Antibody Fv design against a PTS EIIB domain

The target is a PTS EIIB type-2 domain-containing protein from Chloroflexota, possibly a single domain of it. Its binding site is a patch of loops, helices and strand residues.

Target sequence: MAKQIAGADVKKIVIACEAGMGSSLMVTNKLKKKVKAANLDVEVSHTSARAIPEDAQVVVVHKGLAKMALEKAPWAVIIPFDNFMNIPVFDKIIAAIQKNGIIKGIG

Starting design: VH: QVQLQQWGAGLLKPSETLSLTCAVYGGSVSDNPWSWIRQPPGKGLEWIGEIVDEDNIKYNPSLKSRVTMSVDTSKNQFSLKVSSVTAADTAVYFCARVDIDDEGFDVWGKGTTVTVSS VL: QSVLTQPPSASGTPGQRVSISCSGSSSNIGDYKVWWYQQLPGTAPKLLIFYNYWRPSGVPDRFSGSKSGTSASLAISGLRSEDEADYYCAAHDESLNARVFGTGTKVTVL

A model of the two together, with the target as the first chain:
Amino acid sequence: MAKQIAGADVKKIVIACEAGMGSSLMVTNKLKKKVKAANLDVEVSHTSARAIPEDAQVVVVHKGLAKMALEKAPWAVIIPFDNFMNIPVFDKIIAAIQKNGIIKGIG
Amino acid sequence: QVQLQQWGAGLLKPSETLSLTCAVYGGSVSDNPWSWIRQPPGKGLEWIGEIVDEDNIKYNPSLKSRVTMSVDTSKNQFSLKVSSVTAADTAVYFCARVDIDDEGFDVWGKGTTVTVSS
Amino acid sequence: QSVLTQPPSASGTPGQRVSISCSGSSSNIGDYKVWWYQQLPGTAPKLLIFYNYWRPSGVPDRFSGSKSGTSASLAISGLRSEDEADYYCAAHDESLNARVFGTGTKVTVL
Repeated sequence: MAKQIAGADVKKIVIACEAGMGSSLMVTNKLKKKVKAANLDVEVSHTSARAIPEDAQVVVVHKGLAKMALEKAPWAVIIPFDNFMNIPVFDKIIAAIQKNGIIKGIG
Repeated sequence: QVQLQQWGAGLLKPSETLSLTCAVYGGSVSDNPWSWIRQPPGKGLEWIGEIVDEDNIKYNPSLKSRVTMSVDTSKNQFSLKVSSVTAADTAVYFCARVDIDDEGFDVWGKGTTVTVSS
Repeated sequence: QSVLTQPPSASGTPGQRVSISCSGSSSNIGDYKVWWYQQLPGTAPKLLIFYNYWRPSGVPDRFSGSKSGTSASLAISGLRSEDEADYYCAAHDESLNARVFGTGTKVTVL
């Protein structure tokens, strides 16, 4: 069953990677800049997909790790992507938060 | 399109410090994590560490006390130092890019042969 | 002791299928994804497989990966002379908090 969250309820987004913490840190820094530019009060952090914190609401993860993220964080809205270099999903997430739209995960 | 060129002194005496530099062409050192991997003669690959910036570095625990990695954004380069070398540090040293999409080492330097005299 | 163990060699004739195992543990392959690298003689390694079975752009589909339990496998179908190389698996190890490489397998094309 796919999880979803209203944009106004989003307070914490987590970027998750496999084992090299540097890739999720790079992506986290890009999202932090967009959140700041949009004046949103949303925490953005990074972690291993095995250690997703219980307070993560939206988890952004490569599609190859999506099954693990669903298993490890069944409470969270899991957003897969396939290319960090061109991530339109961040703009969609920001827009949904600004306009209180629905953010849908996989499941 | 991204290419890596690496250099450094190839012949060292025991107790000296190994110093290698890797220059990034066709991209920015700020865009990816970077890694060093070494390969002793006739043996397999050993991961040395990964660096994003001066505050975000991870080292192989077997080497952590002797290894320092750094990034110089003004020169678009990253570097490796290994202190107190011995013959066990004789290897080909590769610099590599960590791809942010697949987290693999997708671009590699050609390698630098380092020999520590006995 | 190597964390990830591979057979030291494997061989086949052109057109055959060759498989290379990579044996690990619950601290690495059991809970984490596997990468595979090809190293042609005298060159740097090249990424063949990421996240168990995905191929980067430009890698032929005759290279395939799989994982079961704490072991992974790389298969090369339609073996060609240019596949003669060393092959390494890799994974994150939680106990070491480090990337680890397998012991390597030399593939010979007969």

Numbering is sequential along each chain and follows no antibody scheme. The heavy chain covers target M21, G22, S23, L25, M26 and F84, the light chain meets R50 and H62 to L65, and both reach E18. All structures and binding outcomes here are computer predictions, not measurements. Each round changes the template, the best design so far.

Round 1. Heavy-chain D31->E/N32->S/N56->G with light-chain K33->M leaves predicted binding about the same. Heavy-chain positions 31 and 32 only graze the target before and after, while G56 gives up packing on L25. Light-chain M33 keeps lysine's contacts with target E18 and L65, including a backbone hydrogen bond to E18, so these apparently need no positive charge. The template stays.

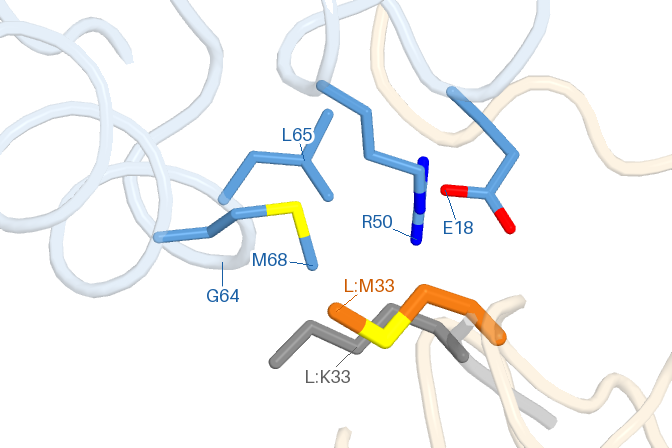
Light-chain K33->M near target E18 and L65, with the old side chain gray, the new one orange and target residues blue. Throughout, dashed lines are the polar contacts of just the one model drawn; some don't hold up in repeat predictions, and the text doesn't count them.

Round 2. Heavy-chain P33->Y/V52->W with light-chain Y51->I/W54->E is predicted to impair binding severely. In the template, P33 and V52 fit against target G22, L25 and M26, while Y51 and W54 cover H62 to L65. The variant cannot be placed reliably. Crowding at the first patch and loss of aromatic cover at the second are both plausible causes, and the changes are dropped.

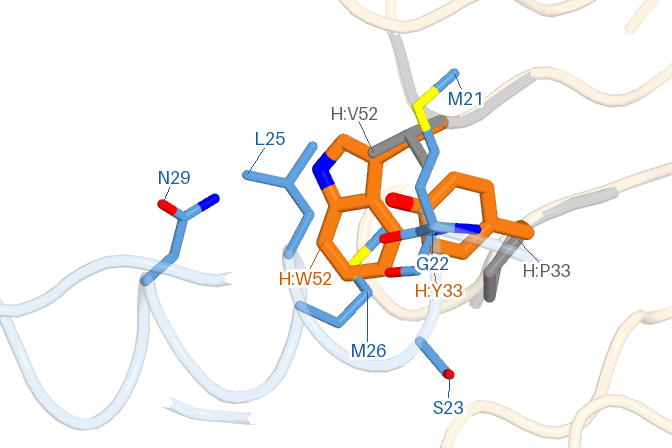
Heavy-chain P33->Y/V52->W overlaid on the template's pose, near target G22, L25 and M26.

Round 3. With heavy-chain E50->I/V52->W, predicted binding is much weaker. Template E50 hydrogen-bonds to the backbone of target G22, which an isoleucine side chain cannot do, and tryptophan may be too large for valine's place against target L25. No dependable pose emerges to separate these explanations, and the template stands.

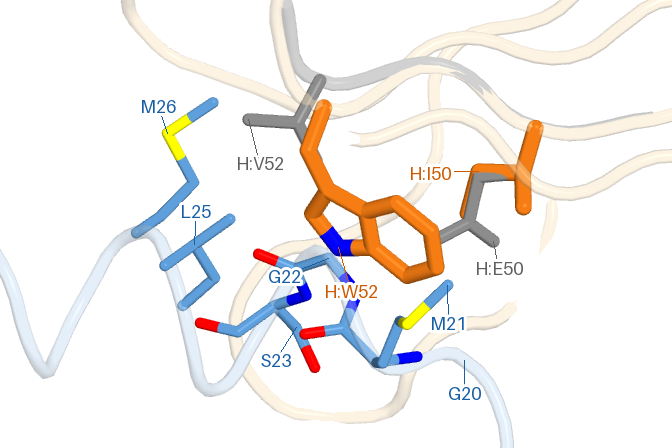
Heavy-chain E50->I/V52->W overlaid on the template's pose, near target M21, G22 and L25.

Round 4. Heavy-chain P33->S/E103->I underperforms in silico and is discarded. Template P33 rests on target G22 and M26, while E103 hydrogen-bonds to S23 and the backbone of E18. The variant's placement is uncertain, but serine offers less nonpolar surface and isoleucine has no side-chain acceptor, so either change could contribute.

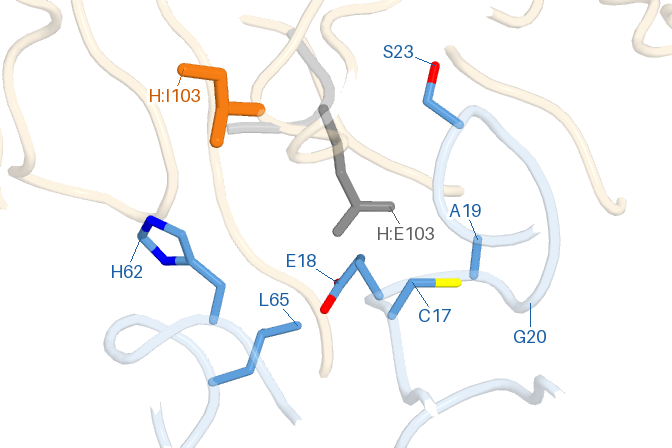
Heavy-chain E103->I beside target C17, E18, A19 and S23.

Round 5. Light-chain Y32->A/E94->D makes predicted binding much stronger. Y32 lies against target E18 and R50 and hydrogen-bonds to R50, whereas alanine only brushes them. D94 forms a salt bridge with R50, where E94 has no steady contact. Light-chain D31 moves its salt bridge from R50 to target K72, and target S23 now bonds to the backbone of heavy-chain I100 in place of E103. Removing the ring may let the two aspartates each pair with a separate positive residue, though this round cannot divide the credit. Both changes enter the template.

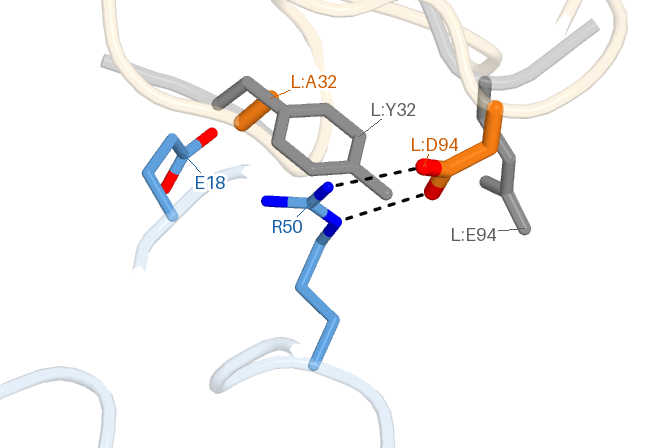
Light-chain Y32->A/E94->D beside target E18 and R50.

Round 6. Heavy-chain N56->H/D99->N/I100->V with light-chain H92->N outperforms the template in silico. H56 keeps the contact with target L25, and N99 loses a faint one with S23. V100 retains the backbone bond to S23 and the packing on M26 and F84, and also packs against S23. Light-chain N92 trades contact with target A19 for a hydrogen bond to E18, while heavy-chain E103 gains one to the A19 backbone. The added bonds may explain the gain, and all four changes carry forward.

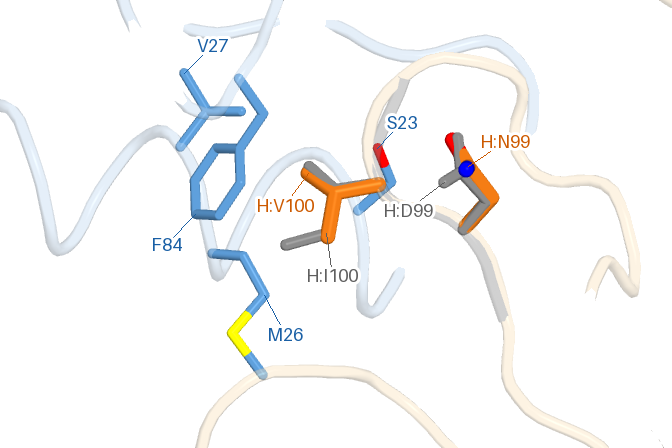
Heavy-chain D99->N/I100->V near target S23, M26 and F84.

Round 7. Light-chain Y51->N/N92->D is predicted to impair binding greatly and is set aside. With no trustworthy pose, the explanation rests on the template. Asparagine probably cannot replace the broad face of Y51 on target H62, G64 and L65, and D92 would put a negative charge where N92 bonds to the acidic target E18.

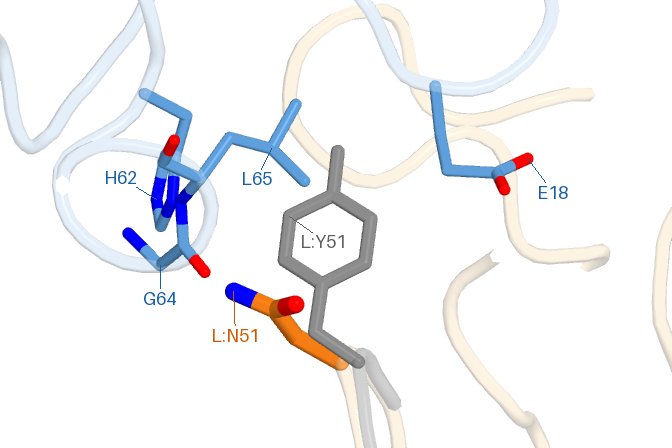
Light-chain Y51->N overlaid on the template's pose, near target H62, G64 and L65.

Round 8. Heavy-chain D31->N/N32->Q/D101->I with light-chain D31->S underperforms by a wide margin in silico. Heavy-chain positions 31 and 32 remain peripheral. I101 still touches target N83 and F84, but lacks aspartate's contact with H62 and its hydrogen bond to the F84 backbone. Light-chain S31 loses the salt bridge to target K72 and most contact with R50. These lost polar links are the likeliest cost, and the template is kept.

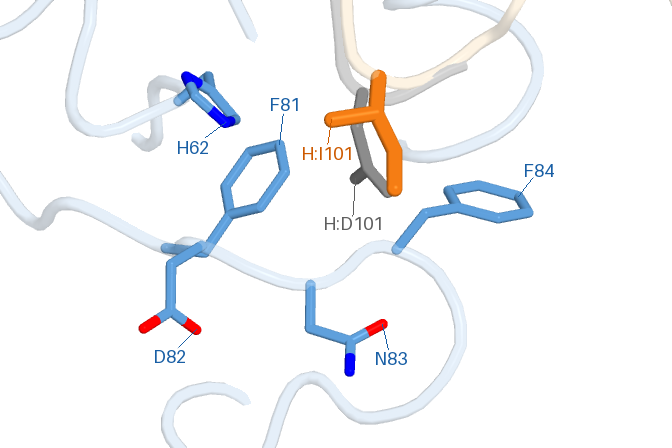
Heavy-chain D101->I beside target H62, N83 and F84.

Round 9. After heavy-chain N32->W/E50->D/V100->D/E103->G, predicted binding is far weaker. The complex has no well-defined arrangement. Judging from the template, D50 may fall short of target G22, D100 brings charge against the nonpolar M26 and F84, and G103 removes the side chain that reaches the E18 and A19 backbone. N32 has only a glancing contact with target M26 to lose. Nothing carries forward.

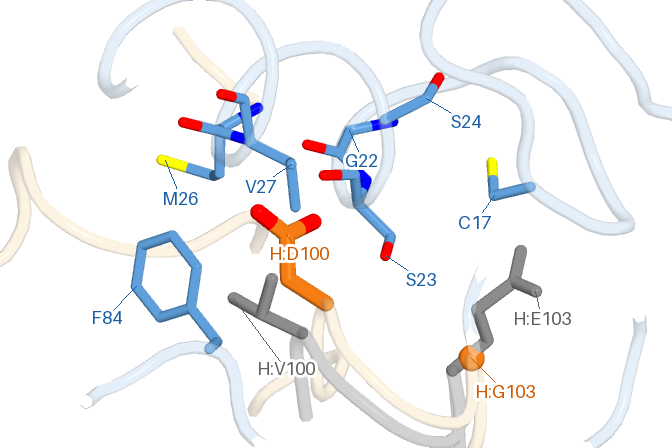
Heavy-chain V100->D/E103->G overlaid on the template's pose, near target C17, S23, M26 and F84.

Round 10. Heavy-chain E50->N alone is predicted to impair binding sharply. Glutamate packs against target M21 and hydrogen-bonds to the G22 backbone, while asparagine merely skims M21. The bond from heavy-chain V100 to target S23 also disappears. The position seems to need a long side chain ending in an acceptor, which also fits the isoleucine and aspartate variants. E50 stays.

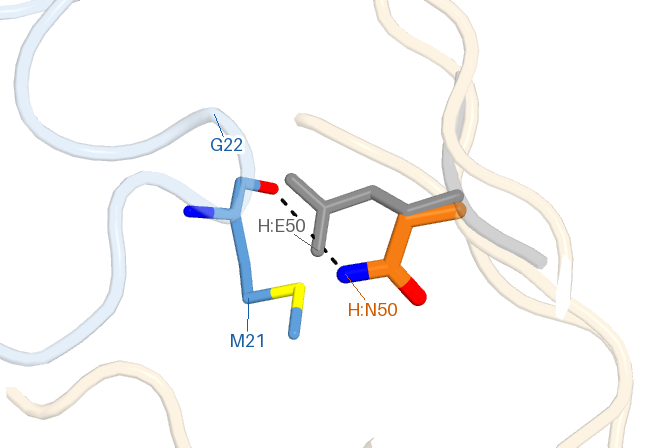
Heavy-chain E50->N beside target M21 and G22.

Round 11. Light-chain A32->Y, a return to the starting residue, gives much weaker predicted binding. Tyrosine again packs on target E18 and R50, which alanine hardly reaches. However, light-chain D31 loses its salt bridge to target K72, light-chain K33 loses M68, and heavy-chain E103 loses S23. This isolates a benefit of A32, which is retained. The ring probably makes its own contacts at the expense of the surrounding fit.

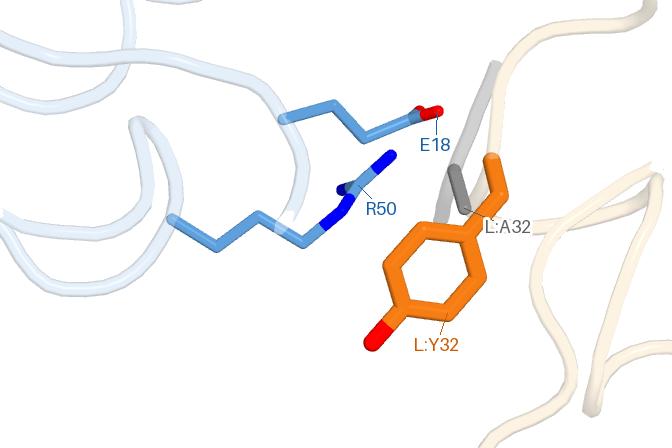
Light-chain A32->Y beside target E18 and R50.

Round 12. Heavy-chain D102->M is predicted to improve binding and joins the template. Neither residue contacts the target steadily, and the only other difference is that light-chain Y51 stops packing on target H62. The contacts do not explain this gain.

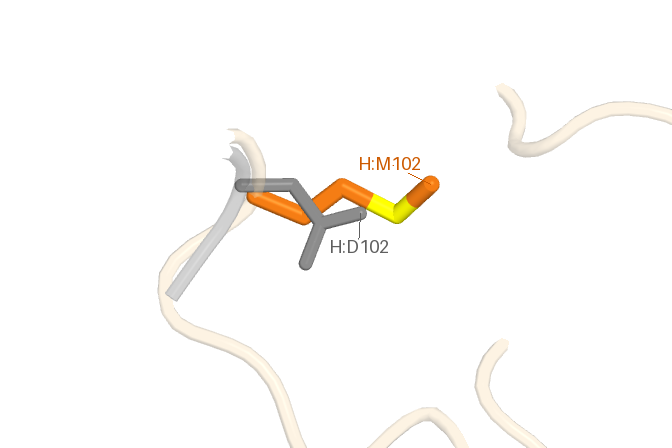
Heavy-chain D102->M, with no target residue near enough to draw.

Round 13. Heavy-chain H56->F/D101->Y strongly underperforms in silico. F56 adds target M21 and G22 to the existing L25 contact. Y101 lies on target D82 and N83, losing H62 and F84 along with the bond to the F84 backbone. Heavy-chain V100 and E103 also lose their bonds to target S23 and A19, respectively. Extra packing apparently cannot make up for these hydrogen bonds, and the template holds.

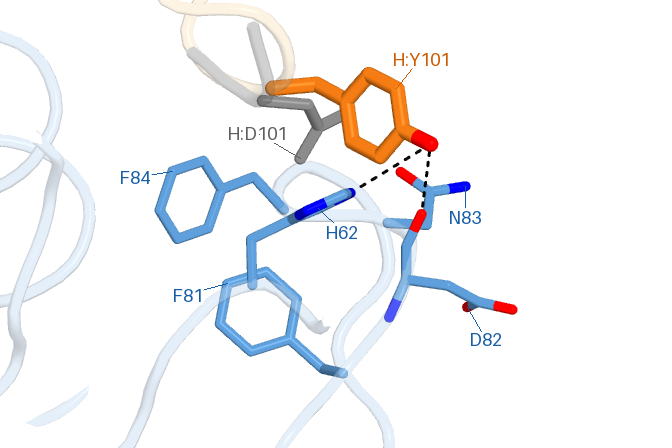
Heavy-chain D101->Y near target H62, D82, N83 and F84.

Round 14. For heavy-chain V100->Y with light-chain N92->K, predicted binding is much weaker. Template V100 sits among target S23, M26 and F84, and N92 bonds to E18. Tyrosine may overfill the first space, and lysine may be too long for the second despite its complementary charge. No reliable pose is available to check either idea, and both changes are dropped.

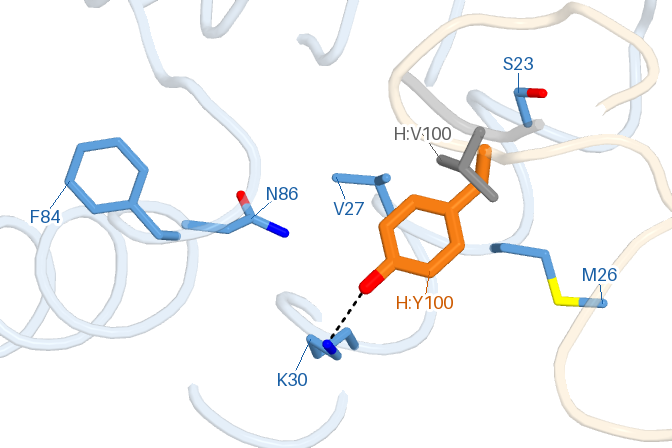
Heavy-chain V100->Y near target S23, M26 and F84.

Round 15. Heavy-chain S30->R/D31->R/E103->D with light-chain R99->N is predicted to impair binding heavily. The new arginines only graze the target, like the residues they replace, and light-chain position 99 still has no steady contact. D103 keeps the bond to the target E18 backbone and adds one to S23, but loses the A19 bond and glutamate's packing. Heavy-chain V100 loses its S23 bond, and light-chain N92 switches from target E18 to R50. The shorter acid may unsettle this network, though it is not tested alone. The template is unchanged.

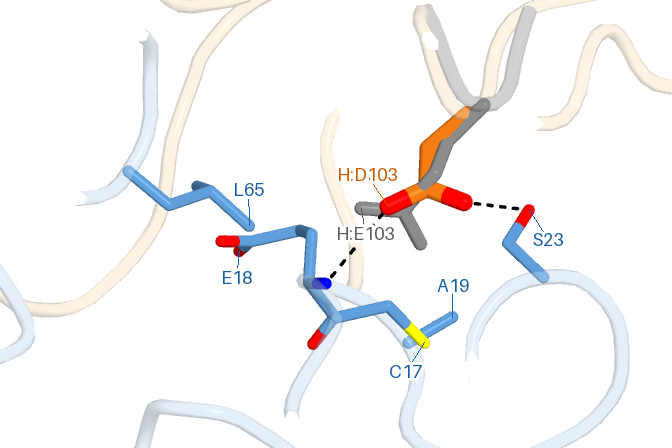
Heavy-chain E103->D beside target C17, E18, A19 and S23.

The best design is the template from round 12, with much stronger predicted binding than the start and a confidently modelled interface. It carries heavy-chain N56->H/D99->N/I100->V/D102->M and light-chain Y32->A/H92->N/E94->D.

Final design: VH: QVQLQQWGAGLLKPSETLSLTCAVYGGSVSDNPWSWIRQPPGKGLEWIGEIVDEDHIKYNPSLKSRVTMSVDTSKNQFSLKVSSVTAADTAVYFCARVNVDMEGFDVWGKGTTVTVSS VL: QSVLTQPPSASGTPGQRVSISCSGSSSNIGDAKVWWYQQLPGTAPKLLIFYNYWRPSGVPDRFSGSKSGTSASLAISGLRSEDEADYYCAANDDSLNARVFGTGTKVTVL

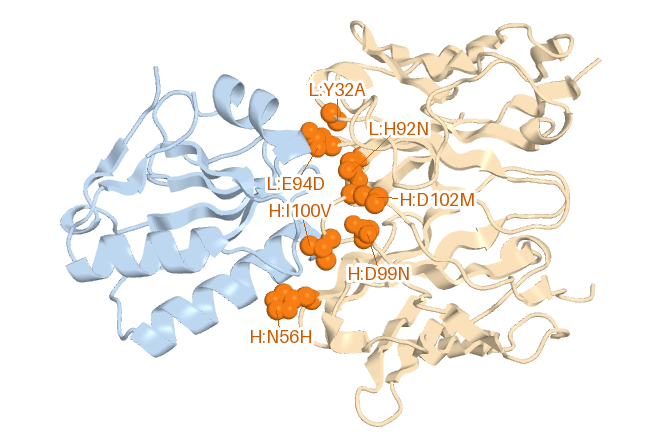
The final complex, with the target pale blue, the binder pale orange and side chains that differ from the start as orange spheres.

The predictions favor heavy-chain acids that reach the target's backbone: E50 to G22, D101 to F84, and E103 to E18 and A19. Beside them, compact nonpolar heavy-chain P33, V52 and V100 suit the helix bearing target L25 and M26. Methionine is preferred to aspartate at heavy-chain 102, for unclear reasons.

On the light chain, they favor a small A32, aspartates at 31 and 94 for target K72 and R50, a neutral N92 for E18, and aromatic Y51 and W54 over K63 to L65. Only heavy-chain E50 and M102 and light-chain A32 rest on single changes; the other preferences are inferred from contacts and combined changes. The predictions argue against shortening or removing the backbone-binding acids, placing charge at heavy-chain 100 or light-chain 92, and adding large rings at heavy-chain 33, 52, 100 or 101 or light-chain 32.